Target, a DUF5675 domain-containing protein (possibly one domain of it) from an uncultured Caudovirales phage: MMIEMIRDMSLSYCTLGRIIINGKTFFTIERPWIPDAQAIGGRKGVSCIPLGEYRLDRHNGEAFQKVWALVNPSLGVYHLPQDVPTLQKPFARTACLIHPANFAHELRGCIAPGKNRAQDGAKQWMVSRSRDAVNEIRTLIGSALDVRITITDFQQRKTNELRIP

Starting antibody Fv: VH: EVQLVESGGGLVQPGGSLRLSCAASEFTFDDYDFSWVRQAPGKGLEWVSVIYVGDVTYYADSVKGRFTISRDNSKNTLYLQMNSLRAEDTGVYYCARAYVSIFFYWGQGTLVTVSS VL: DIQMTQSPSSLSASVGDRVTITCQASQDIVENLNWYQQKPGKAPKLLIFDIDTLRTGVPSRFSASGSGTDFTFTISSLQPEDIATYYCHQSYKGLHTFGQGTRLEIK

Modelled complex:
């Protein structure tokens, strides 16, 4: 199963996008992209994860059960801290999940899907009905094995479309 | 195990200032969000302020402009600077470690009394 | 601001009773509701988060449900150690509000 995620707006404090699964669309919010010369996966704790293709591993933790971690070691993104090679530990991203949340500042590299995209009273972008979105994503993924997600932006999407003669 | 210990409470006159501290141990301080929650004597819980990783902060309207939340990651310490204190600020102040705006761990509190 | 109204304000029940506490939001908060227990003289303790998810180590006699504006917390068989004040807590749109609390006593 291949899931498409498209980042459509980059702001100083967040990244807005959408996930598309079997023709259904969910809005997303993430941290902004903040590069780090020593970390291919972006600055730990404050950045979203890089554009690219990820494996989805099933995840159960203290705060979130039956969610997914995005994994691509070549992009510096691992499931659990114990999966990280010793020399990579200061720089690696771990437990970058798809899970419920509303604002980018609640995330540390995770992706929060929502049924709605909104602004708060200070005009800060957010997603809402995030729990509903995660529940629907669970139903759409079901028991599928070998699930992958591709994260692109509008610029990369345009390039891919023009590649087809 | 996670430990959060508040200090700096005491008696202060109206209009005065006080700085609360919350010392954290047994976890990587930098990786977490923190909140202050207060409780007036015999009353319920009232959220005061939150600081997220990356130092984004929010305040309850009742304290906005008077209180400042901050953190020093090198000292594993959360702070609440309280200025222009009022009698209604009297209460026990708890620090809490937060994740996705959920308060999983709490300190035992420090008492602030604002009285003439 | 979102206001959270708990009912009842206080409750007295016998060991073994089913206890129900409700919390009503002034507007739709959809999914951002948690429940805390505070025993006399102690700090609050998280019991249930994300509407109905039981924290690890919390006894199965505790449960919760709800959506939108109406939320319910239940103790299926009251135990003596459940004497406490219970609070709902919402965090929708970056604001945090507690209910006024429900004080639970044993007869």
């Amino acid at each position: 199963m291949m899931i498409e995620m498209i980042r459509d707006m980059s702001l100083s404090y967040c990244t807005l996008g959408r996930i598309i699964i079997n023709g259904k669309t969910f809005f997303t919010i993430e941290r902004p992209w903040i590069p780090d010369a020593q970390a291919i996966g972006g600055r730990k704790g404050v950045s979203c994860i890089p554009l690219g293709e990820y494996r989805l591993d099933r995840h159960n933790g203290e705060a979130f059960q039956k969610v997914w971690a995005l994994v691509n070691p070549s992009l510096g993104v691992y499931h659990l801290p114990q999966d990280v090679p010793t020399l990579q530990k200061p720089f690696a991203r771990t437990a970058c999940l798809i899970h419920p949340a509303n604002f980018a500042h609640e995330l540390r590299g995770c992706i929060a899907p929502g049924k709605n995209r909104a602004q708060d009273g200070a005009k800060q972008w957010m997603v809402s009905r995030s729990r509903d979105a995660v529940n629907e994503i669970r139903t759409l993924i079901g028991s599928a094995l070998d699930v992958r997600i591709t994260i692109t932006d509008f610029q990369q999407r345009k390039t891919n479309e023009l590649r087809i003669p | 195990e996670v430990q959060l210990v508040e200090s700096g409470g005491g008696l202060v006159q109206p209009g005065g200032s006080l700085r609360l501290s919350c010392a954290a141990s047994e976890f990587t301080f930098d990786d977490y969000d923190f909140s202050w929650v207060r409780q007036a004597p015999g009353k319920g819980l009232e959220w005061v302020s939150v600081i997220y990783v990356g130092d984004v902060t929010y305040y309850a309207d009742s304290v906005k402009g008077r209180f400042t939340i901050s953190r020093d990651n090198s000292k594993n310490t959360l702070y609440l600077q309280m200025n222009s204190l009022r009698a209604e600020d009297t209460g026990v102040y708890y620090c809490a470690r937060a994740y996705v705006s959920i308060f999983f761990y709490w300190g035992q509190g420090t008492l602030v009394t604002v009285s003439s | 601001d979102i206001q959270m109204t708990q009912s009842p304000s206080s409750l007295s029940a016998s060991v073994g009773d089913r206890v129900t506490i409700t919390c009503q939001a002034s507007q739709d908060i959809v999914e951002n509701l948690n429940w805390y227990q505070q025993k006399p003289g102690k700090a609050p303790k998280l019991l249930i988060f994300d509407i109905d998810t039981l924290r690890t180590g919390v006894p199965s006699r505790f449960s919760a449900s709800g959506s939108g504006t109406d939320f319910t917390f239940t103790i299926s068989s009251l135990q003596p150690e459940d004497i406490a004040t219970y609070y709902c807590h919402q965090s929708y749109k970056g604001l945090h509000t507690f209910g006024q609390g429900t004080r639970l006593e044993i007869k």

The site is mostly loops. E62, A63 and F64 lie under the heavy chain's CDR-H3, while R31, G45 and R108 face CDR-H1 and CDR-H2. The stretch from H99 to E106 runs between the antibody's chains, and M126 to R131 meets the light chain. Binder residues are marked HC (heavy) or LC (light), and unmarked residues are the target's. Numbering is sequential along each chain.

All structures and outcomes here are computed predictions, and none is a laboratory measurement. Each mutant is built from and compared with the reference, the best design so far, which is initially the starting Fv.

Following HC V100T/LC E31D, the binder is predicted to bind much less tightly. In the reference, HC V100 in CDR-H3 nestles among F64, H99, A101 and E106, and LC E31 in CDR-L1 hydrogen bonds to the backbone of R129, S130 and R131. Threonine brings a hydroxyl into a partly nonpolar spot, and aspartate shortens the acid's reach. Either could be costly, but the mutant cannot be placed reliably on the target.

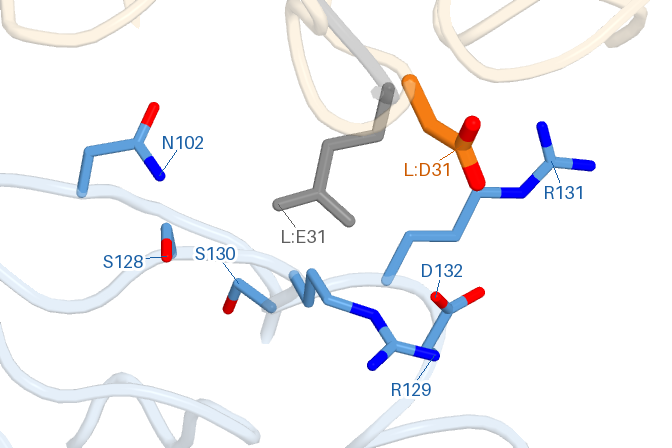
LC E31D near R129, S130 and R131, with the mutant laid onto the earlier pose; in close-ups the old side chain is gray, the new one orange and the target's residues blue. The close-ups each come from a single predicted structure, whose polar contacts are dashed; the discussion ignores those that don't recur across predictions.

The binder bearing LC E31Q/LC F49L is modelled to engage the target far less tightly than the reference does. Glutamine keeps the length of LC E31 but loses a charge that probably suits this arginine-bearing backbone. Leucine removes the ring that framework residue LC F49 lays against A63. No dependable pose emerges, and the two effects cannot be separated.

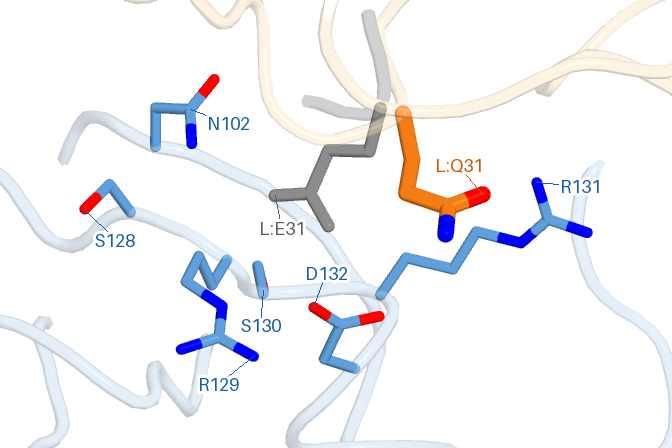
LC E31Q beside R129, S130 and R131, with the mutant laid onto the earlier pose.

It would seem that HC G54A/HC A98E leaves predicted affinity much lower. HC G54 in CDR-H2 only grazes V46, and HC A98 in CDR-H3 only grazes R108, so the old contacts explain little. The mutant's placement is uncertain. Perhaps the loops need small residues here, even with an arginine close enough to attract a glutamate.

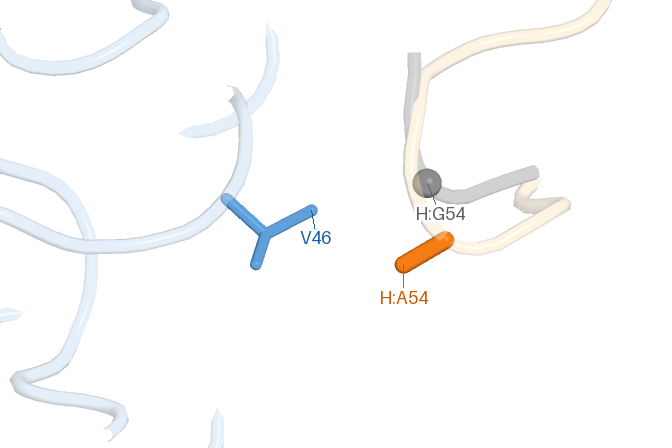
HC G54A next to V46.

The predicted affinity conferred by HC D31V/HC V53I trails that of the reference by a wide margin. HC D31 in CDR-H1 makes a backbone hydrogen bond to R108. HC V53 in CDR-H2 makes one to R31 and rests against G45 and R108. The mutant has no trustworthy pose. Removing an acid from a basic neighbourhood may hurt, as may crowding it with isoleucine.

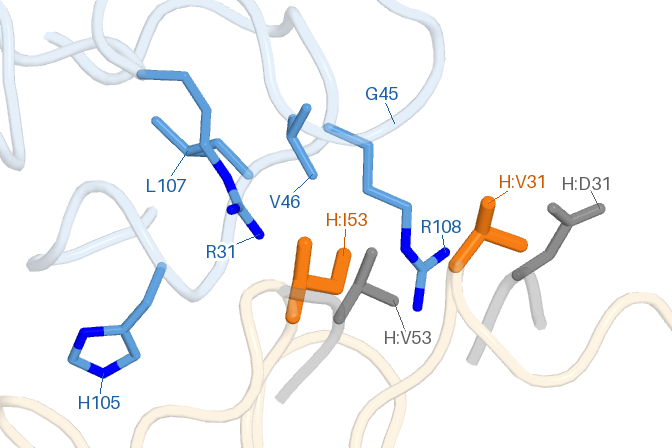
HC V53I and HC D31V near R31, G45 and R108, with the mutant laid onto the earlier pose.

Following LC V30E, the binder is expected to bind more tightly. The valine in CDR-L1 simply leans on R129, whereas glutamate reaches N102 and S128 and hydrogen bonds to the R129 backbone. LC Y92 also gains contact with F103. In exchange, LC E31 loses its packing against R129 and its bond to S130, and HC V100 loses A101. A longer, polar side chain seems to make better use of this polar surface, and the mutant becomes the reference.

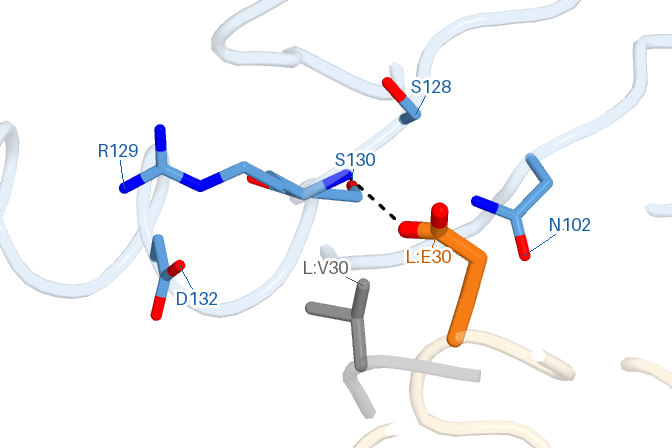
LC V30E among N102, S128 and R129.

The binder bearing HC V100T/LC E30S is predicted to engage the target much less tightly than the reference does. Serine is probably too short to span N102, S128 and R129, and threonine again alters the valine lying against F64, H99 and E106. No reliable pose is found. Both mutants containing HC V100T fare badly, which casts suspicion on it, but each also changes a CDR-L1 glutamate.

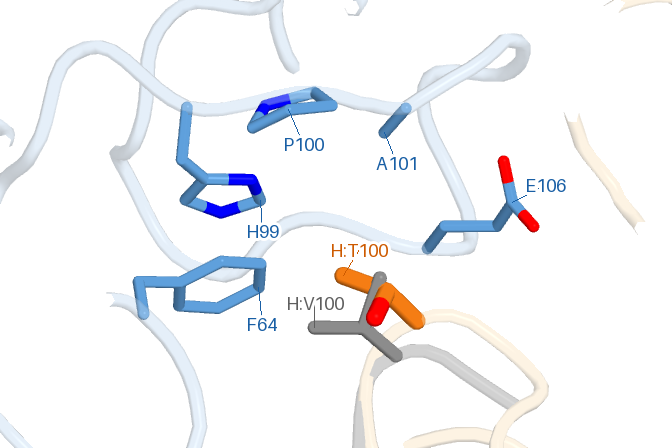
HC V100T with F64, H99, A101 and E106.

It would seem that HC F104L/LC D52A leaves computed affinity far lower. HC F104 in CDR-H3 covers E62 and A63, and LC D52 in CDR-L2 forms a salt bridge with R131. The edits take away a flat ring and a charge pair at once, and the mutant has no convincing placement, so neither loss can be singled out.

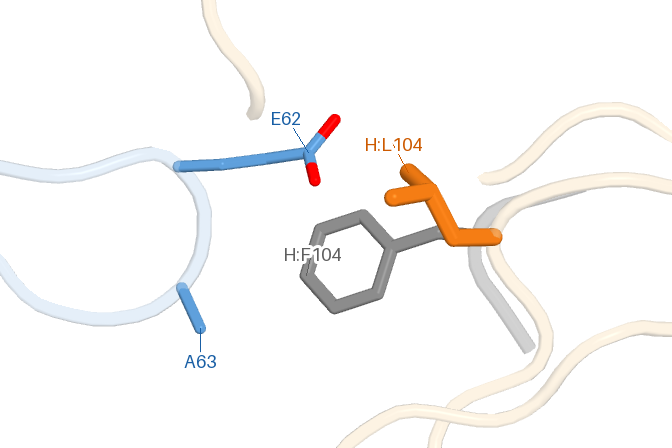
HC F104L beside E62 and A63, with the mutant laid onto the earlier pose.

The predicted affinity conferred by HC D31E roughly equals that of the reference. The backbone hydrogen bond to R108 survives, and the longer acid adds a salt bridge with K44. A pairing between flexible side chains may gain little over their contact with water. The reference keeps its aspartate.

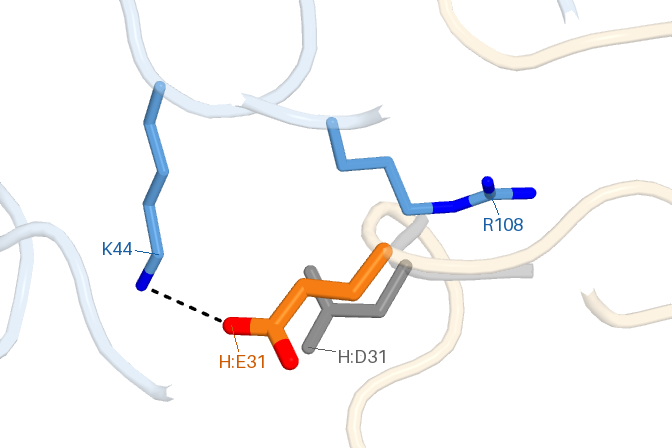
HC D31E with K44 and R108.

Following HC V53T/LC I51A, the binder is predicted to bind more tightly. Threonine, about the size of valine, keeps the backbone bond to R31 and the contact with R108, and adds hydrogen bonds to R31 and the G45 backbone. LC I51 in CDR-L2 only brushes R131 in the reference, and alanine has no lasting contact. Elsewhere, LC E30 trades packing against N102 for a hydrogen bond to it, and LC Y92 loses F103. The new hydroxyl is a plausible source of the gain, though it is not tested alone. Both edits are carried forward.

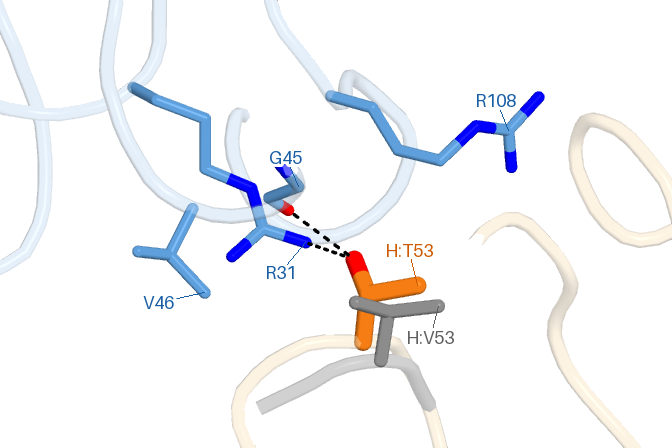
HC V53T among R31, G45, V46 and R108.

The binder bearing LC S91K/LC Y92F is modelled to engage the target more tightly than the reference does. Both edits are in CDR-L3. The lysine, like the serine, hardly reaches E106 and shows no salt bridge. Phenylalanine keeps the tyrosine's contact with N102 and adds M126, a natural partner for a nonpolar ring. Meanwhile HC Y105 loses packing against E62, and LC R55 loses a salt bridge to that same residue. The contacts do not settle which edit helps, and both enter the reference.

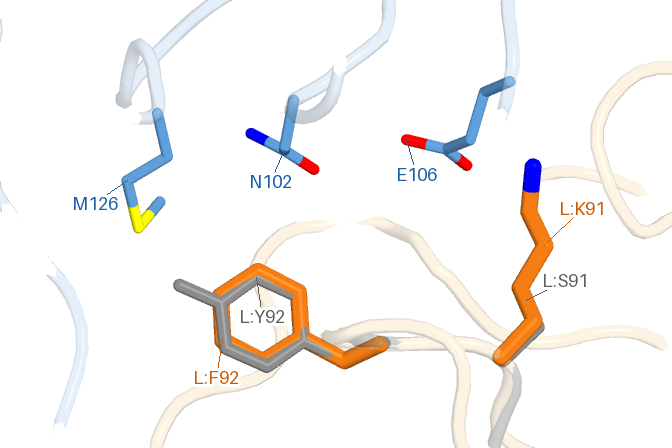
LC Y92F and LC S91K with N102, E106 and M126.

It would seem that HC Y52F leaves predicted affinity about where it was. Either ring at this CDR-H2 position lies against H105, which suggests the hydroxyl matters little. HC Y105 regains its packing against E62, but the edit is not kept.

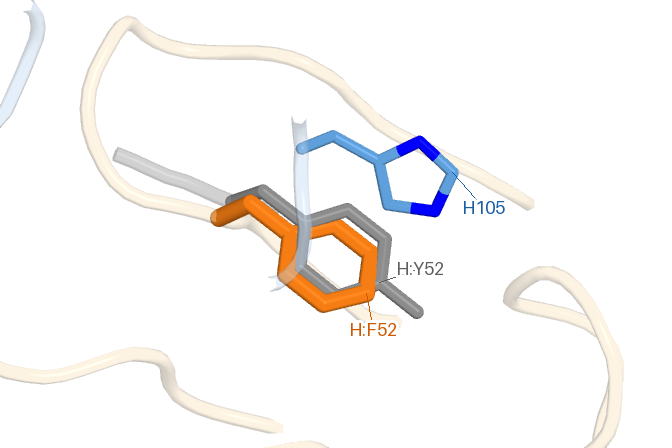
HC Y52F against H105.

The predicted affinity conferred by HC Y52R/HC F104Y falls far short of that of the reference. The Fv adopts a different pose. HC R52, having left H105, pairs with D57 and D83 but sits near the like charge of the target's R55. HC Y104 leaves E62 and A63 to contact L145 and hydrogen bond to D146. These new contacts apparently do not make up for the original site, and either edit could drive the move.

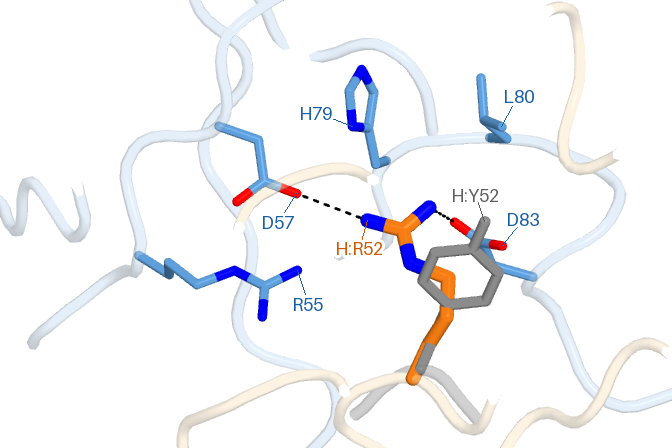
HC Y52R near the target's R55, D57 and D83, with the old binder laid onto the new pose.

Following HC F104Q, the binder is expected to bind much less tightly. Where phenylalanine covers E62 and A63, glutamine makes only faint contact with E62. This single edit shows that the position matters, probably because it needs a broad nonpolar face. The leucine and tyrosine mutants are consistent with a preference for phenylalanine itself, though each carries a second edit.

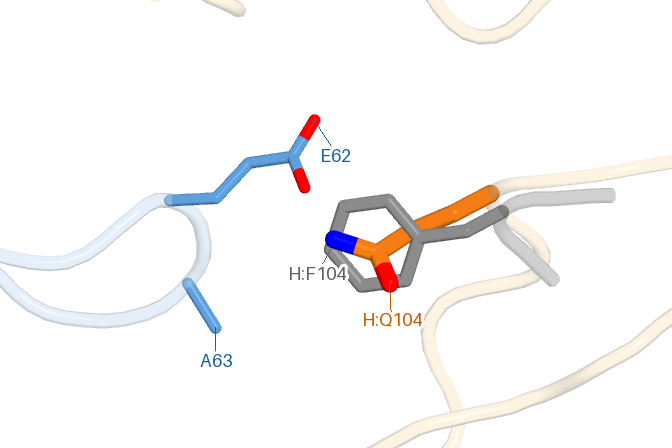
HC F104Q beside E62 and A63.

The binder bearing LC K93G is predicted to engage the target more tightly than the reference does. The CDR-L3 lysine rests on F103, while glycine only skims F103, H105, D120 and Q124. LC R55 recovers its salt bridge with E62, and LC F92 loses N102. The local contacts do not explain the gain, though removing a long, charged side chain may let the loop settle more comfortably. The edit is kept.

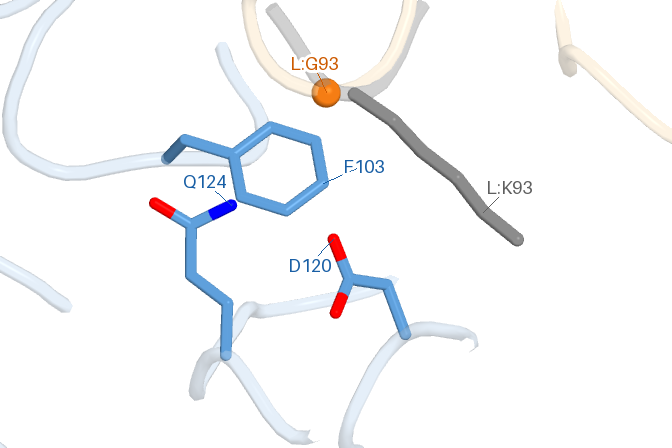
LC K93G near F103, D120 and Q124.

The best design overall combines HC V53T with LC V30E/I51A/S91K/Y92F/K93G. It has a confidently modelled interface and is predicted to bind far more tightly than the starting Fv.

Final sequence: VH: EVQLVESGGGLVQPGGSLRLSCAASEFTFDDYDFSWVRQAPGKGLEWVSVIYTGDVTYYADSVKGRFTISRDNSKNTLYLQMNSLRAEDTGVYYCARAYVSIFFYWGQGTLVTVSS VL: DIQMTQSPSSLSASVGDRVTITCQASQDIEENLNWYQQKPGKAPKLLIFDADTLRTGVPSRFSASGSGTDFTFTISSLQPEDIATYYCHQKFGGLHTFGQGTRLEIK

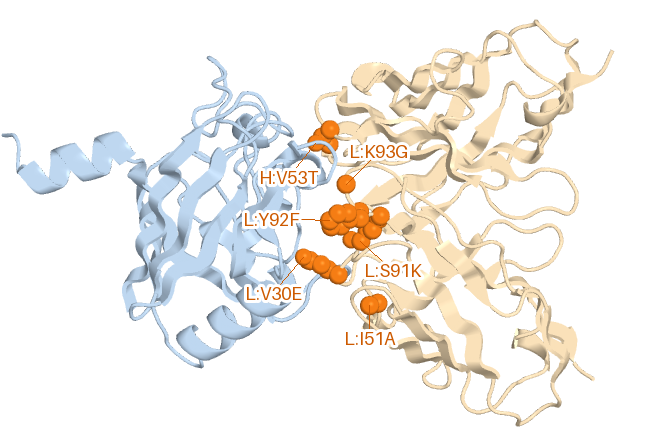
The whole final complex, with the target pale blue, the binder pale orange and the side chains that differ from the start as orange spheres.

The predictions favor a nonpolar CDR-H3 over the E62 to F64 loop, with phenylalanine at HC 104 the best-supported requirement. HC Y99 and HC V100 lie against F64, LC F49 covers A63, and HC S101 hydrogen bonds to E106. H105 is met by HC Y58 and by a ring at HC 52, where tyrosine and phenylalanine serve about equally. LC F92 covers F103 and M126, and glycine is preferred to lysine at LC 93.

Around these contacts, the predictions favor polar partners. Glutamate at LC 30 suits N102 and the R129 backbone, LC E31 and LC D52 attend R131, and HC Y105 and LC R55 pair with E62. Threonine at HC 53 fits R31 and G45, and either acid serves at HC 31.

The clearest thing to avoid is glutamine in place of HC F104. Paired edits also counsel against removing the interface's acids and rings, shortening the CDR-L1 glutamates, making HC 100 polar, or enlarging HC 53, HC 54 and HC 98. An extra salt bridge alone is no assurance of tighter predicted binding.